# Tuning a nanobody against a PemK family regulator

The target is a PemK family transcriptional regulator from Bacillaceae: MIKTVKRGEVYLANMDTDVQGVLIVQNNRGNLFSPTTIVLEIKDTKIDYFSLRTIDKSRLIKRVGQLSTYQMQQVSENMTAVILGVREPALV

The starting nanobody, numbered sequentially along its chain: QVQLVESGGGSAQPGGSLRLSCAVSGSDFFPYRMGWFRQAPGKQRELVARIKITKGKKNYADSVKGRFTISRDNGWNTVYLQSNSLKPEDSAVYYCNVDLIIFGEFSEYEYWGQGTQVTVSS

Predicted complex (target, then binder):
Amino acid sequence: MIKTVKRGEVYLANMDTDVQGVLIVQNNRGNLFSPTTIVLEIKDTKIDYFSLRTIDKSRLIKRVGQLSTYQMQQVSENMTAVILGVREPALV
Amino acid sequence: QVQLVESGGGSAQPGGSLRLSCAVSGSDFFPYRMGWFRQAPGKQRELVARIKITKGKKNYADSVKGRFTISRDNGWNTVYLQSNSLKPEDSAVYYCNVDLIIFGEFSEYEYWGQGTQVTVSS
Repeated sequence: MIKTVKRGEVYLANMDTDVQGVLIVQNNRGNLFSPTTIVLEIKDTKIDYFSLRTIDKSRLIKRVGQLSTYQMQQVSENMTAVILGVREPALV
Repeated sequence: QVQLVESGGGSAQPGGSLRLSCAVSGSDFFPYRMGWFRQAPGKQRELVARIKITKGKKNYADSVKGRFTISRDNGWNTVYLQSNSLKPEDSAVYYCNVDLIIFGEFSEYEYWGQGTQVTVSS
């Protein structure tokens, strides 16, 4: 059983219908203390920012990679735009 | 380093069965698509079956549909081809093929096995 996960790690996971790649996006304080984690699904080799899921850690099968710090900065920017609906500020 | 090892090839009678296996070794790689291709003497290499990780979608060549079944383990360390109702036309070298990503660089790679011979007597 996988006990510890970190933001930026990629796992294979048992999702409801099949095994899928998932990117851990929950902060590491949540990852330390919660039996669940928050993931973005990886579809067709790409991160699907419309597939944000909270899953039990027991669904995680094995670690298959980790994104770089730079890649995770891009993930955070995309999540801000896509998931949180942040729009470009008006020019002053 | 990613490596592929095929097994399960050999000889069969018409109507027989063989189960091919491909073990993928290595760490920290995301194997998003795995499959089997085959090549008979004097012919071009052709797709037999493949499976994508997303939704487990399986694709088969028309010539094997209903007779061959592709599957894999939950860890995507091994892909299988259950080859039933074998025909002489199925005789070929069968190659395992894996498409993967190595995260960190987000680079896509393709790997091929060395091939395993399948011979169905005529």

All structures and binding outcomes here are computed predictions, not laboratory measurements.

## Round 1

The binder's first replacements were phenylalanine 30 to isoleucine and tyrosine 32 to arginine in CDR1, and lysine 57 to threonine in CDR2. Phe30 had nestled among the target's Leu12, Gly21, Ile42 and Val64, Tyr32 lay against target Thr45, and Lys57 had no lasting partner.

By the model's reckoning, this variant was a far weaker binder, so the starting sequence remained the working design. It could not be placed reliably on the target, leaving the cause open.

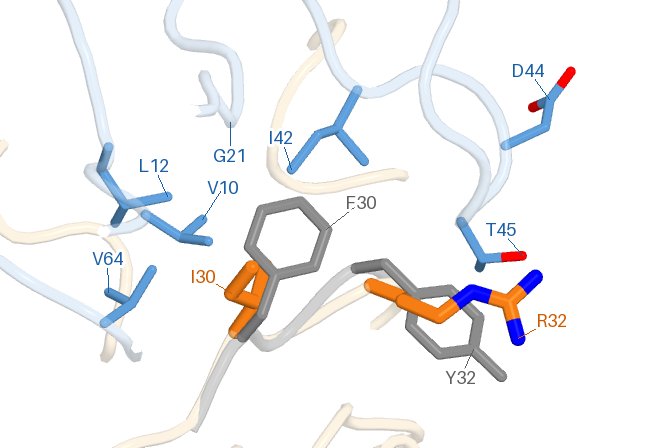
Phenylalanine 30 to isoleucine and tyrosine 32 to arginine, overlaid on the earlier pose, with old side chains gray, new ones orange and target residues, including Leu12, Ile42 and Thr45, blue. The close-ups each come from a single predicted structure, whose polar contacts are dashed; the text goes by what most predictions agree on, which may be fewer bonds.

## Round 2

Next came phenylalanine 30 to asparagine, at the same hydrophobic patch, and glutamate 108 to tyrosine in CDR3, where the glutamate only grazed target Thr45.

With these replacements, the binder might well bind far less avidly, and they were dropped. No dependable pose emerged. A polar amide probably suits a greasy patch poorly, though Tyr108 could share the blame.

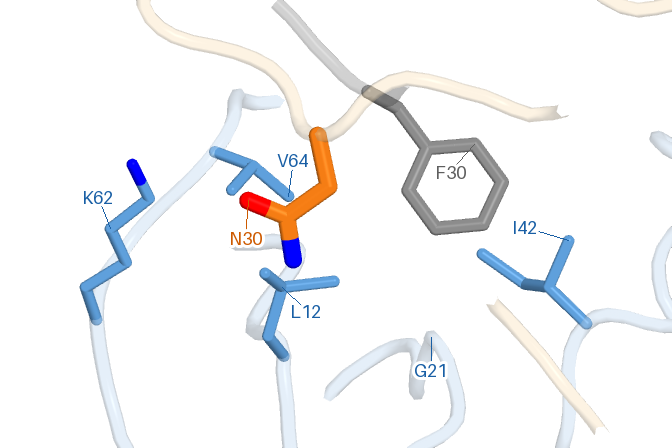
Phenylalanine 30 to asparagine, overlaid on the earlier pose near target Leu12, Ile42 and Val64.

## Round 3

This round combined lysine 52 to histidine in CDR2 with isoleucine 101 to leucine and phenylalanine 103 to leucine in CDR3. Lys52 had no steady partner, Ile101 rested on target Thr45, and Phe103 on target Val10, Ile42 and Leu67.

The changes left the binder weaker in prediction and were discarded. His52 brushed target Asp44, Leu101 kept Thr45, and Leu103 lay against Val10, Val64 and Gly65. Binder Phe106 gained target Ile47 and Leu67, but binder Asp28 lost its salt bridge to target Arg63, so the rearrangement may have cost more than it returned.

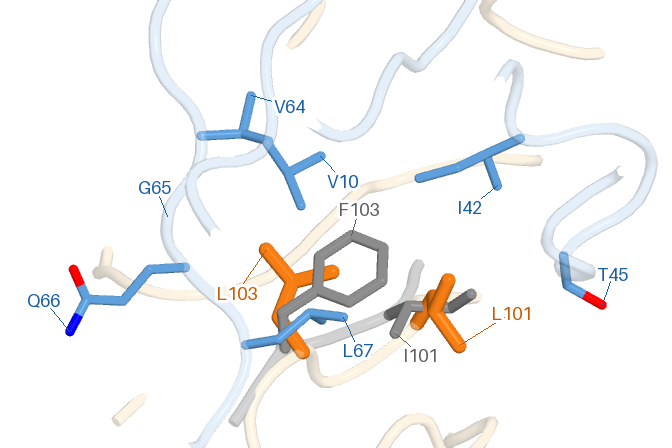
Phenylalanine 103 to leucine and isoleucine 101 to leucine beside target Val10, Thr45 and Val64.

## Round 4

The replacements were aspartate 28 to leucine, phenylalanine 30 to leucine and isoleucine 53 to tyrosine. Asp28 had paired with target Arg63, Phe30 filled the Leu12 patch, and Ile53, in CDR2, leaned on target Val19 and Gln20.

The variant was predicted to engage the target far less strongly than the working design, which stayed. Its placement was uncertain, and lost charge pairing or altered packing could each be responsible.

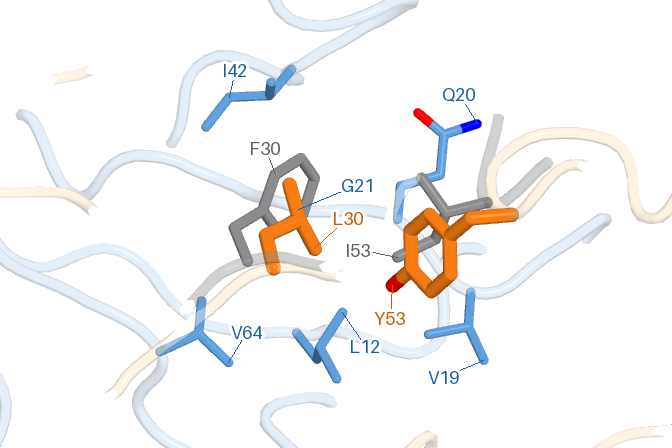
Phenylalanine 30 to leucine and isoleucine 53 to tyrosine near target Leu12, Val19 and Ile42.

## Round 5

Isoleucine 53 to valine accompanied phenylalanine 103 to leucine and glutamate 105 to glutamine. The old residues touched the target at Val19 and Gln20, at Val10, Ile42 and Leu67, and faintly at Gln71, respectively.

The model reckoned this a much weaker binder, and it was set aside without a trustworthy pose. Shrinking two hydrophobic side chains together may have removed too much buried surface.

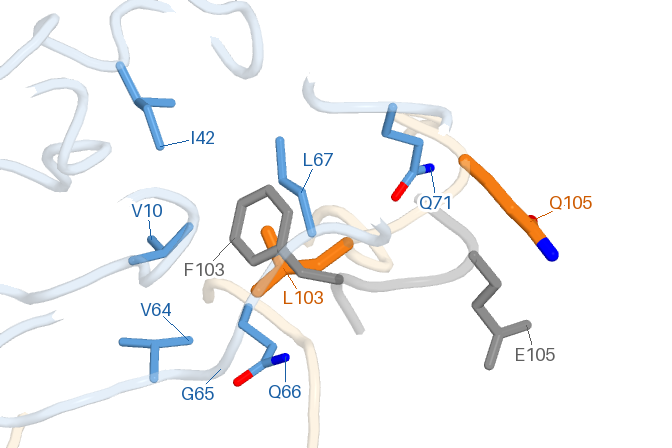
Phenylalanine 103 to leucine and glutamate 105 to glutamine near target Val10, Leu67 and Gln71.

## Round 6

Phenylalanine 30 to leucine returned, with lysine 55 to glutamate and glycine 104 to phenylalanine. Phe30 occupied its hydrophobic patch, Lys55 skimmed target Asp18, and Gly104 made a backbone-to-backbone hydrogen bond with target Gln66.

With this trio, predicted binding was far less avid, and the working design stood. No pose was convincing. Glu55 might repel Asp18, and a bulky residue at 104 might disturb the loop.

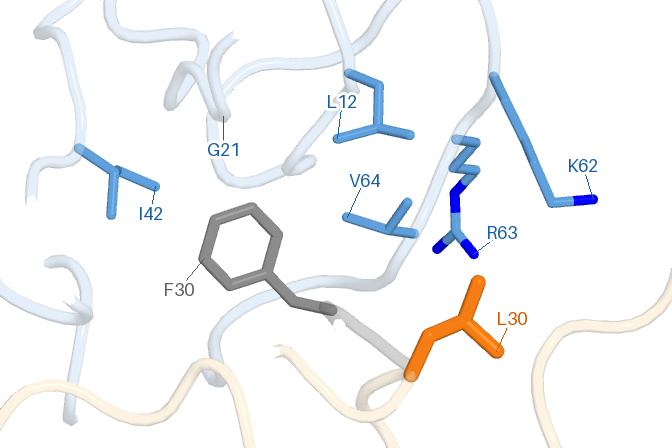
Phenylalanine 30 to leucine beside target Leu12, Ile42 and Val64.

## Round 7

Tyrosine 32 to arginine joined isoleucine 101 to leucine and phenylalanine 103 to leucine. Tyr32 and Ile101 had both touched target Thr45, while Phe103 covered target Val10, Ile42 and Leu67.

These replacements left a stronger predicted binder, which became the working design. Arg32 formed a salt bridge with target Asp44, and Leu101 kept Thr45. Leu103 met target Val10, Val64 and Gly65, and its backbone hydrogen-bonded to Gln71. Binder Asp28 traded Arg63 for hydrogen bonds to the backbone of target Val64 and Gln66. Round 3 had the same leucines with His52 instead of Arg32, suggesting that the new charge pair helped here.

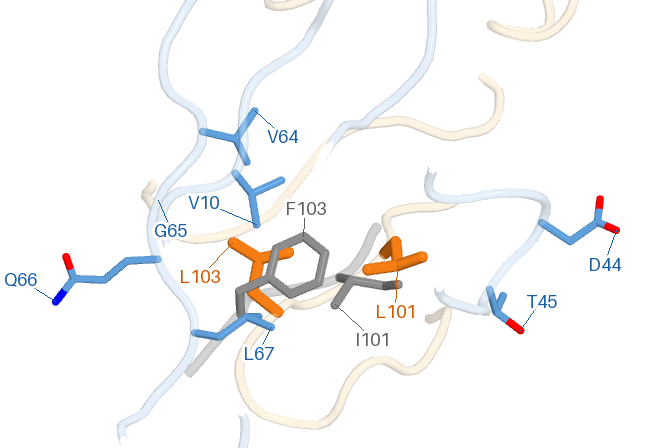
Phenylalanine 103 to leucine and isoleucine 101 to leucine near target Val10, Asp44, Thr45 and Val64.

## Round 8

The next set was phenylalanine 30 to histidine, isoleucine 53 to leucine and leucine 101 to asparagine. The old side chains lay against the target's Leu12 patch, Val19 and Thr45, respectively.

In the model, this variant engaged the target much less strongly, and it was abandoned. Its position was unresolved, but making two packing residues polar plausibly weakened their hydrophobic contacts.

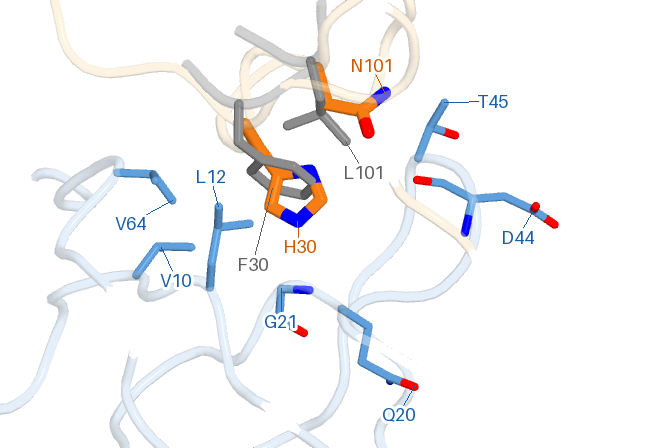
Phenylalanine 30 to histidine and leucine 101 to asparagine near target Leu12, Thr45 and Val64.

## Round 9

This round paired aspartate 28 to asparagine with aspartate 99 to isoleucine. Asp28 was hydrogen-bonded to the backbone of target Val64 and Gln66, while Asp99, in CDR3, made no sustained contact.

By the model's reckoning, the variant bound more strongly, and it became the working design. Asn28 kept the same bonds, Ile99 stayed clear of the target, and binder Phe106 lost target Thr45. These contacts do not explain the gain, although a neutral amide may suit a position no longer paired with Arg63.

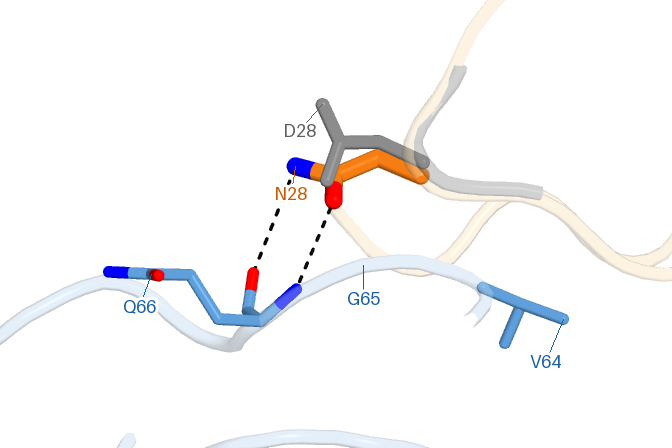
Aspartate 28 to asparagine beside target Val64, Gly65 and Gln66.

## Round 10

Asparagine 28 to isoleucine came with leucine 103 to tyrosine and glycine 104 to leucine. Asn28 bonded to target Val64 and Gln66, Leu103 touched target Val10, Val64 and Gly65, and the backbone at 103 and 104 bonded to target Gln71.

With these changes, the binder was expected to bind far less avidly, so none was kept. The pose was unreliable. Isoleucine cannot make side-chain hydrogen bonds, and the larger CDR3 residues may have crowded the site.

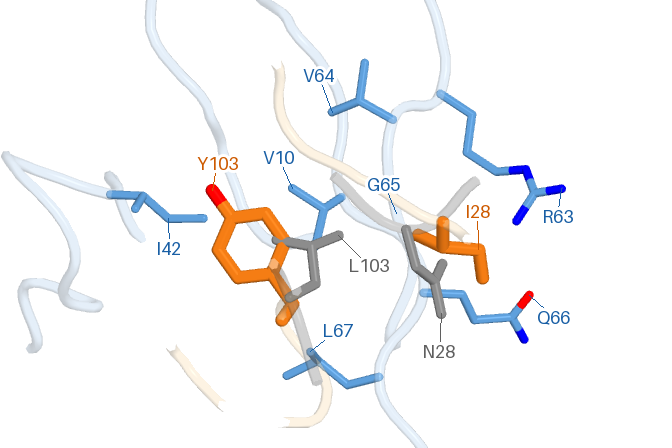
Leucine 103 to tyrosine and asparagine 28 to isoleucine near target Val10, Val64 and Gln66.

## Round 11

The replacements were phenylalanine 30 to isoleucine, lysine 52 to histidine and glycine 104 to aspartate. Phe30 still contacted target Leu12, Gly21, Ile42 and Val64, Lys52 had no regular partner, and Gly104's backbone bonded to target Gln71.

They left the binder stronger in prediction and entered the working design. Ile30 retained only Ile42, His52 made no steady contact, and Asp104 preserved the Gln71 bond. CDR2 and its surroundings shifted: binder Lys55 formed a salt bridge with target Asp18, and Thr54 and framework Trp76 reached target Val19 as Ile53 left it. This resettling may explain the gain. Ile30 and Arg32 had both appeared in round 1, so their effect apparently depended on the surrounding sequence.

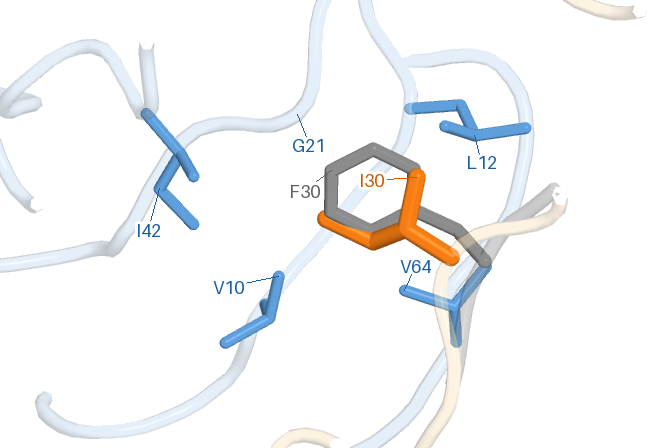
Phenylalanine 30 to isoleucine among target Val10, Leu12, Ile42 and Val64.

## Round 12

Threonine 54 to isoleucine was paired with glutamate 108 to glutamine. Thr54 had rested on target Val19, and Glu108 on target Thr45.

This variant was computed to engage the target less strongly and was not adopted. Ile54 still met Val19, while Gln108 only brushed Thr45. That loosening may have mattered, and extra hydrophobicity at 54 did not rescue it.

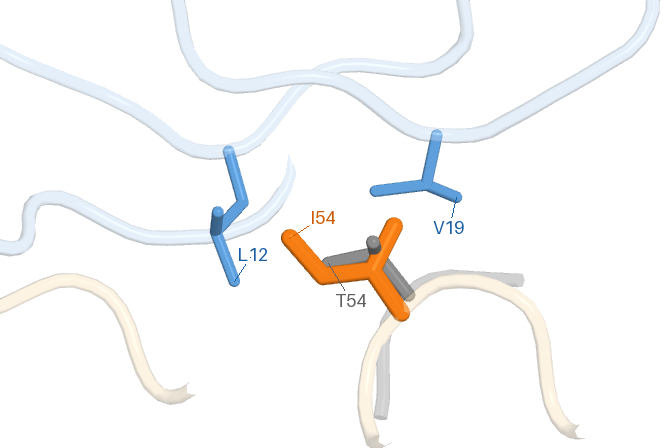
Threonine 54 to isoleucine near target Leu12 and Val19.

## Round 13

Within CDR3, the replacements were leucine 101 to alanine and aspartate 104 to serine. Leu101 lay on target Thr45, and Asp104's backbone bonded to target Gln71.

The model judged this a far weaker binder, and the working design stayed. Ala101 still reached Thr45, but Ser104 hardly met Gln71. Binder Lys55 lost target Asp18, and Arg32 swapped a hydrogen bond to target Asp44's backbone for a salt bridge. The smaller side chains may have supported the pose less well.

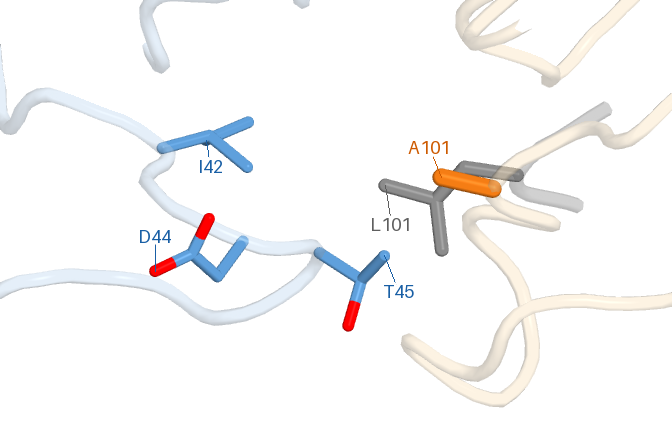
Leucine 101 to alanine near target Ile42, Asp44 and Thr45.

## Round 14

In CDR1, isoleucine 30 to lysine accompanied arginine 32 to histidine. Ile30 touched target Ile42, while Arg32 lay along target Asp44 and bonded to its backbone.

With this pair, the binder might well bind far less avidly, and both were rejected. No credible pose was found. Burying a lysine's charge among hydrophobic residues is a likely cost.

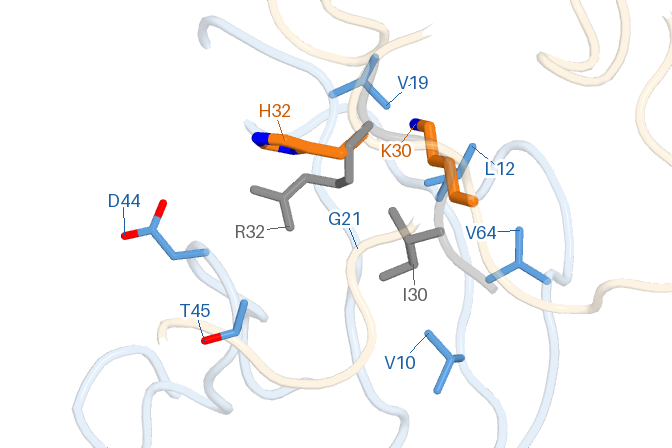
Isoleucine 30 to lysine and arginine 32 to histidine, overlaid on the earlier pose near target Leu12, Asp44 and Val64.

## Round 15

This round tried serine 27 to arginine, lysine 55 to histidine and phenylalanine 106 to arginine. Ser27 grazed target Val64, Lys55 paired with target Asp18, and Phe106 covered target Ile42, Ile47 and Leu67.

The replacements left a much weaker predicted binder with no settled pose, and were dropped. They probably both weakened a salt bridge and put charge on a greasy surface.

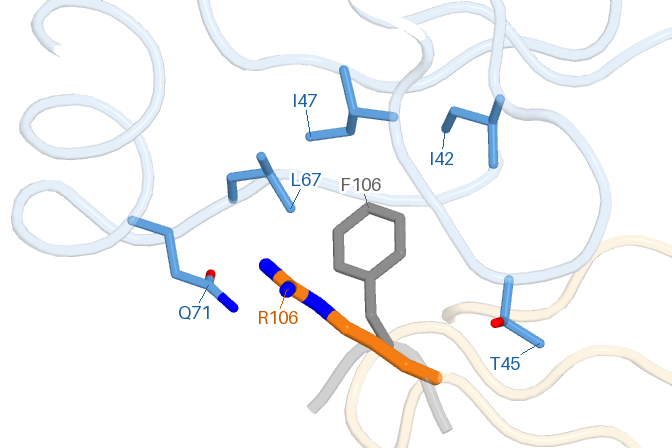
Phenylalanine 106 to arginine beside target Ile42, Ile47 and Leu67.

## Round 16

Serine 27 to asparagine came with asparagine 28 to aspartate and leucine 101 to asparagine. The old residues had, in turn, skimmed target Val64, bonded to target Val64 and Gln66, and leaned on target Thr45.

The variant was predicted to engage the target far less strongly and was discarded, its placement unclear. Since earlier working designs accommodated Asp28, suspicion falls more on Asn101, also present in round 8, or on Asn27.

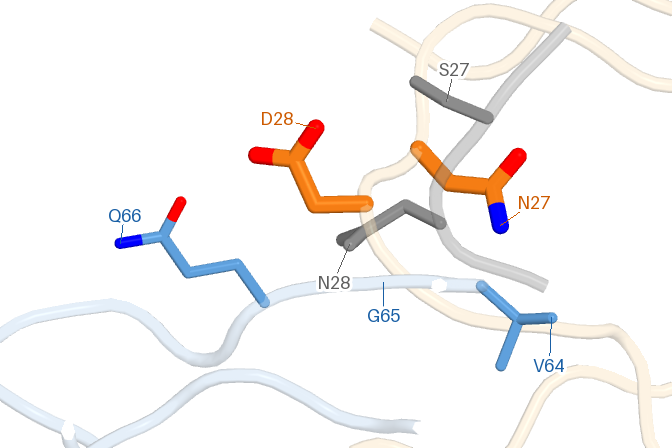
Asparagine 28 to aspartate and serine 27 to asparagine beside target Val64, Gly65 and Gln66.

## Round 17

The replacements were threonine 54 to glutamine, phenylalanine 106 to asparagine and glutamate 108 to aspartate. Thr54 touched target Val19, Phe106 target Ile42, Ile47 and Leu67, and Glu108 target Thr45.

By the model's reckoning, binding was far weaker, and nothing was carried forward. Gln54 added a hydrogen bond to Val19's backbone and Asp108 kept Thr45, but Asn106 left the hydrophobic patch, a likely cause. Binder Ile30, Lys55 and Asp104 also lost their interactions with target Ile42, Asp18 and Gln71.

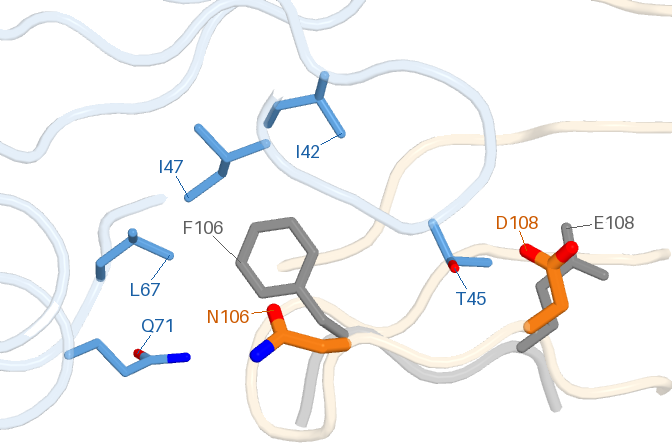
Phenylalanine 106 to asparagine and glutamate 108 to aspartate near target Thr45, Ile47 and Leu67.

## Round 18

Isoleucine 30 to valine joined aspartate 104 to leucine and glutamate 108 to glutamine. The old residues contacted target Ile42, Gln71 and Thr45, respectively.

With these, modelled binding was far less avid, so the working design remained. Leu104 and Gln108 kept their partners, but Val30 only skimmed target Val10, Leu12, Gly21 and Val64, and binder Lys55 lost target Asp18. Valine may be too short to fill this site.

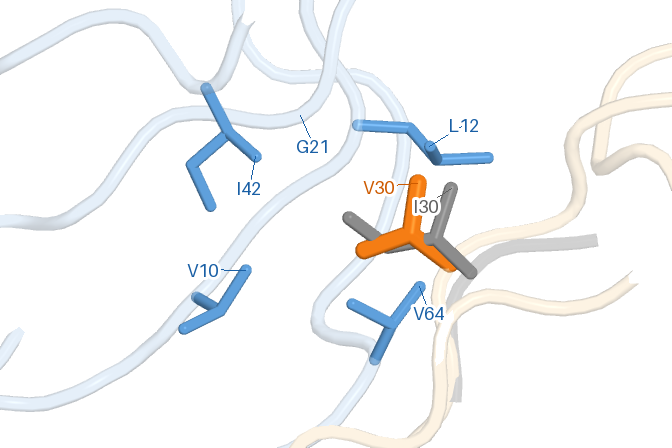
Isoleucine 30 to valine among target Val10, Leu12, Ile42 and Val64.

## Round 19

Here the replacements were arginine 32 to serine, threonine 54 to glycine and phenylalanine 106 to leucine. Arg32 had engaged target Asp44, Thr54 target Val19, and Phe106 target Ile42, Ile47 and Leu67.

They left an about equally good predicted binder, which did not displace the working design. Ser32 had no steady partner and Leu106 kept only Ile47. However, Gly54 made a backbone-to-backbone hydrogen bond with Val19, and binder Ile30, Ile53 and Lys55 gained target Val10, Val19 and Thr17, respectively, perhaps offsetting the losses.

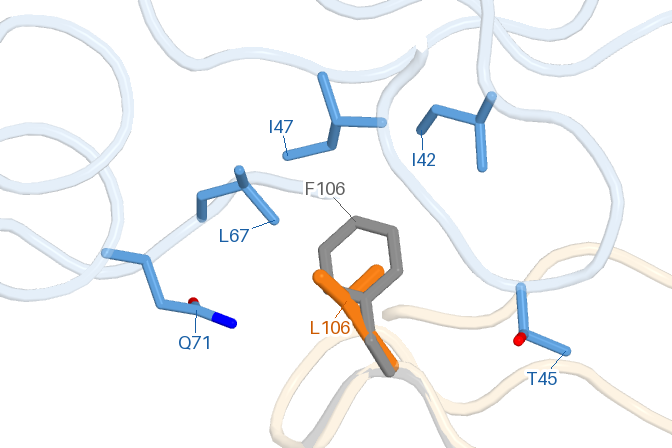
Phenylalanine 106 to leucine beside target Ile42, Ile47 and Leu67.

## What the target wants from a binder

The best design came from round 11 and carried the replacements of rounds 7, 9 and 11. It was predicted to bind far better than the starting nanobody, with a confidently modelled interface.

Its sequence: QVQLVESGGGSAQPGGSLRLSCAVSGSNFIPRRMGWFRQAPGKQRELVARIHITKGKKNYADSVKGRFTISRDNGWNTVYLQSNSLKPEDSAVYYCNVILLILDEFSEYEYWGQGTQVTVSS

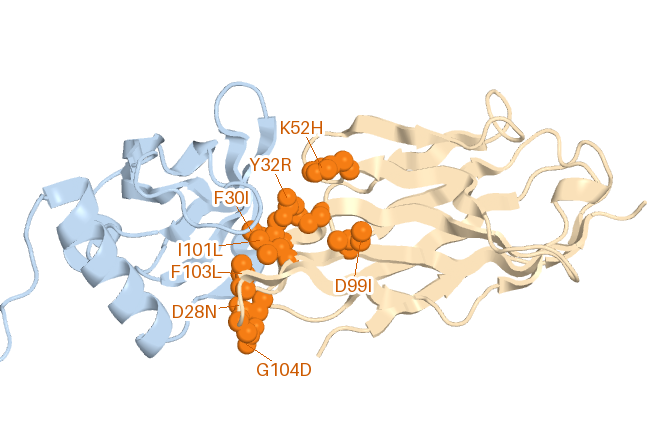
The whole final complex, with the target pale blue, the binder pale orange and side chains that differ from the start as orange spheres.

Because replacements always came in groups, preferences at single positions are inferences. The predictions favor hydrophobic binder residues over the target's greasy surface: isoleucine or phenylalanine at 30 against Ile42, leucine at 103 against Val10, and phenylalanine, or possibly leucine, at 106 near Ile47. Leucine or isoleucine at 101 suits target Thr45. Framework Trp76, never varied, covers target Leu12, Val19 and Ile61.

Around this core, the predictions favor Lys55 opposite target Asp18 and Arg32 beside target Asp44, although Arg32 was dispensable in one combination. They also favor Asn28 along the backbone of target Val64 and Gln66, Asp104 with its backbone bonded to target Gln71, Glu108 at target Thr45, and a small residue at 54 beside target Val19.

The changes to avoid, on these predictions, are polar or charged residues at binder positions 30, 101 and 106, trimming to valine at 30 or alanine at 101, large hydrophobic residues at 28 or 104, and loss of the positive charge at 55.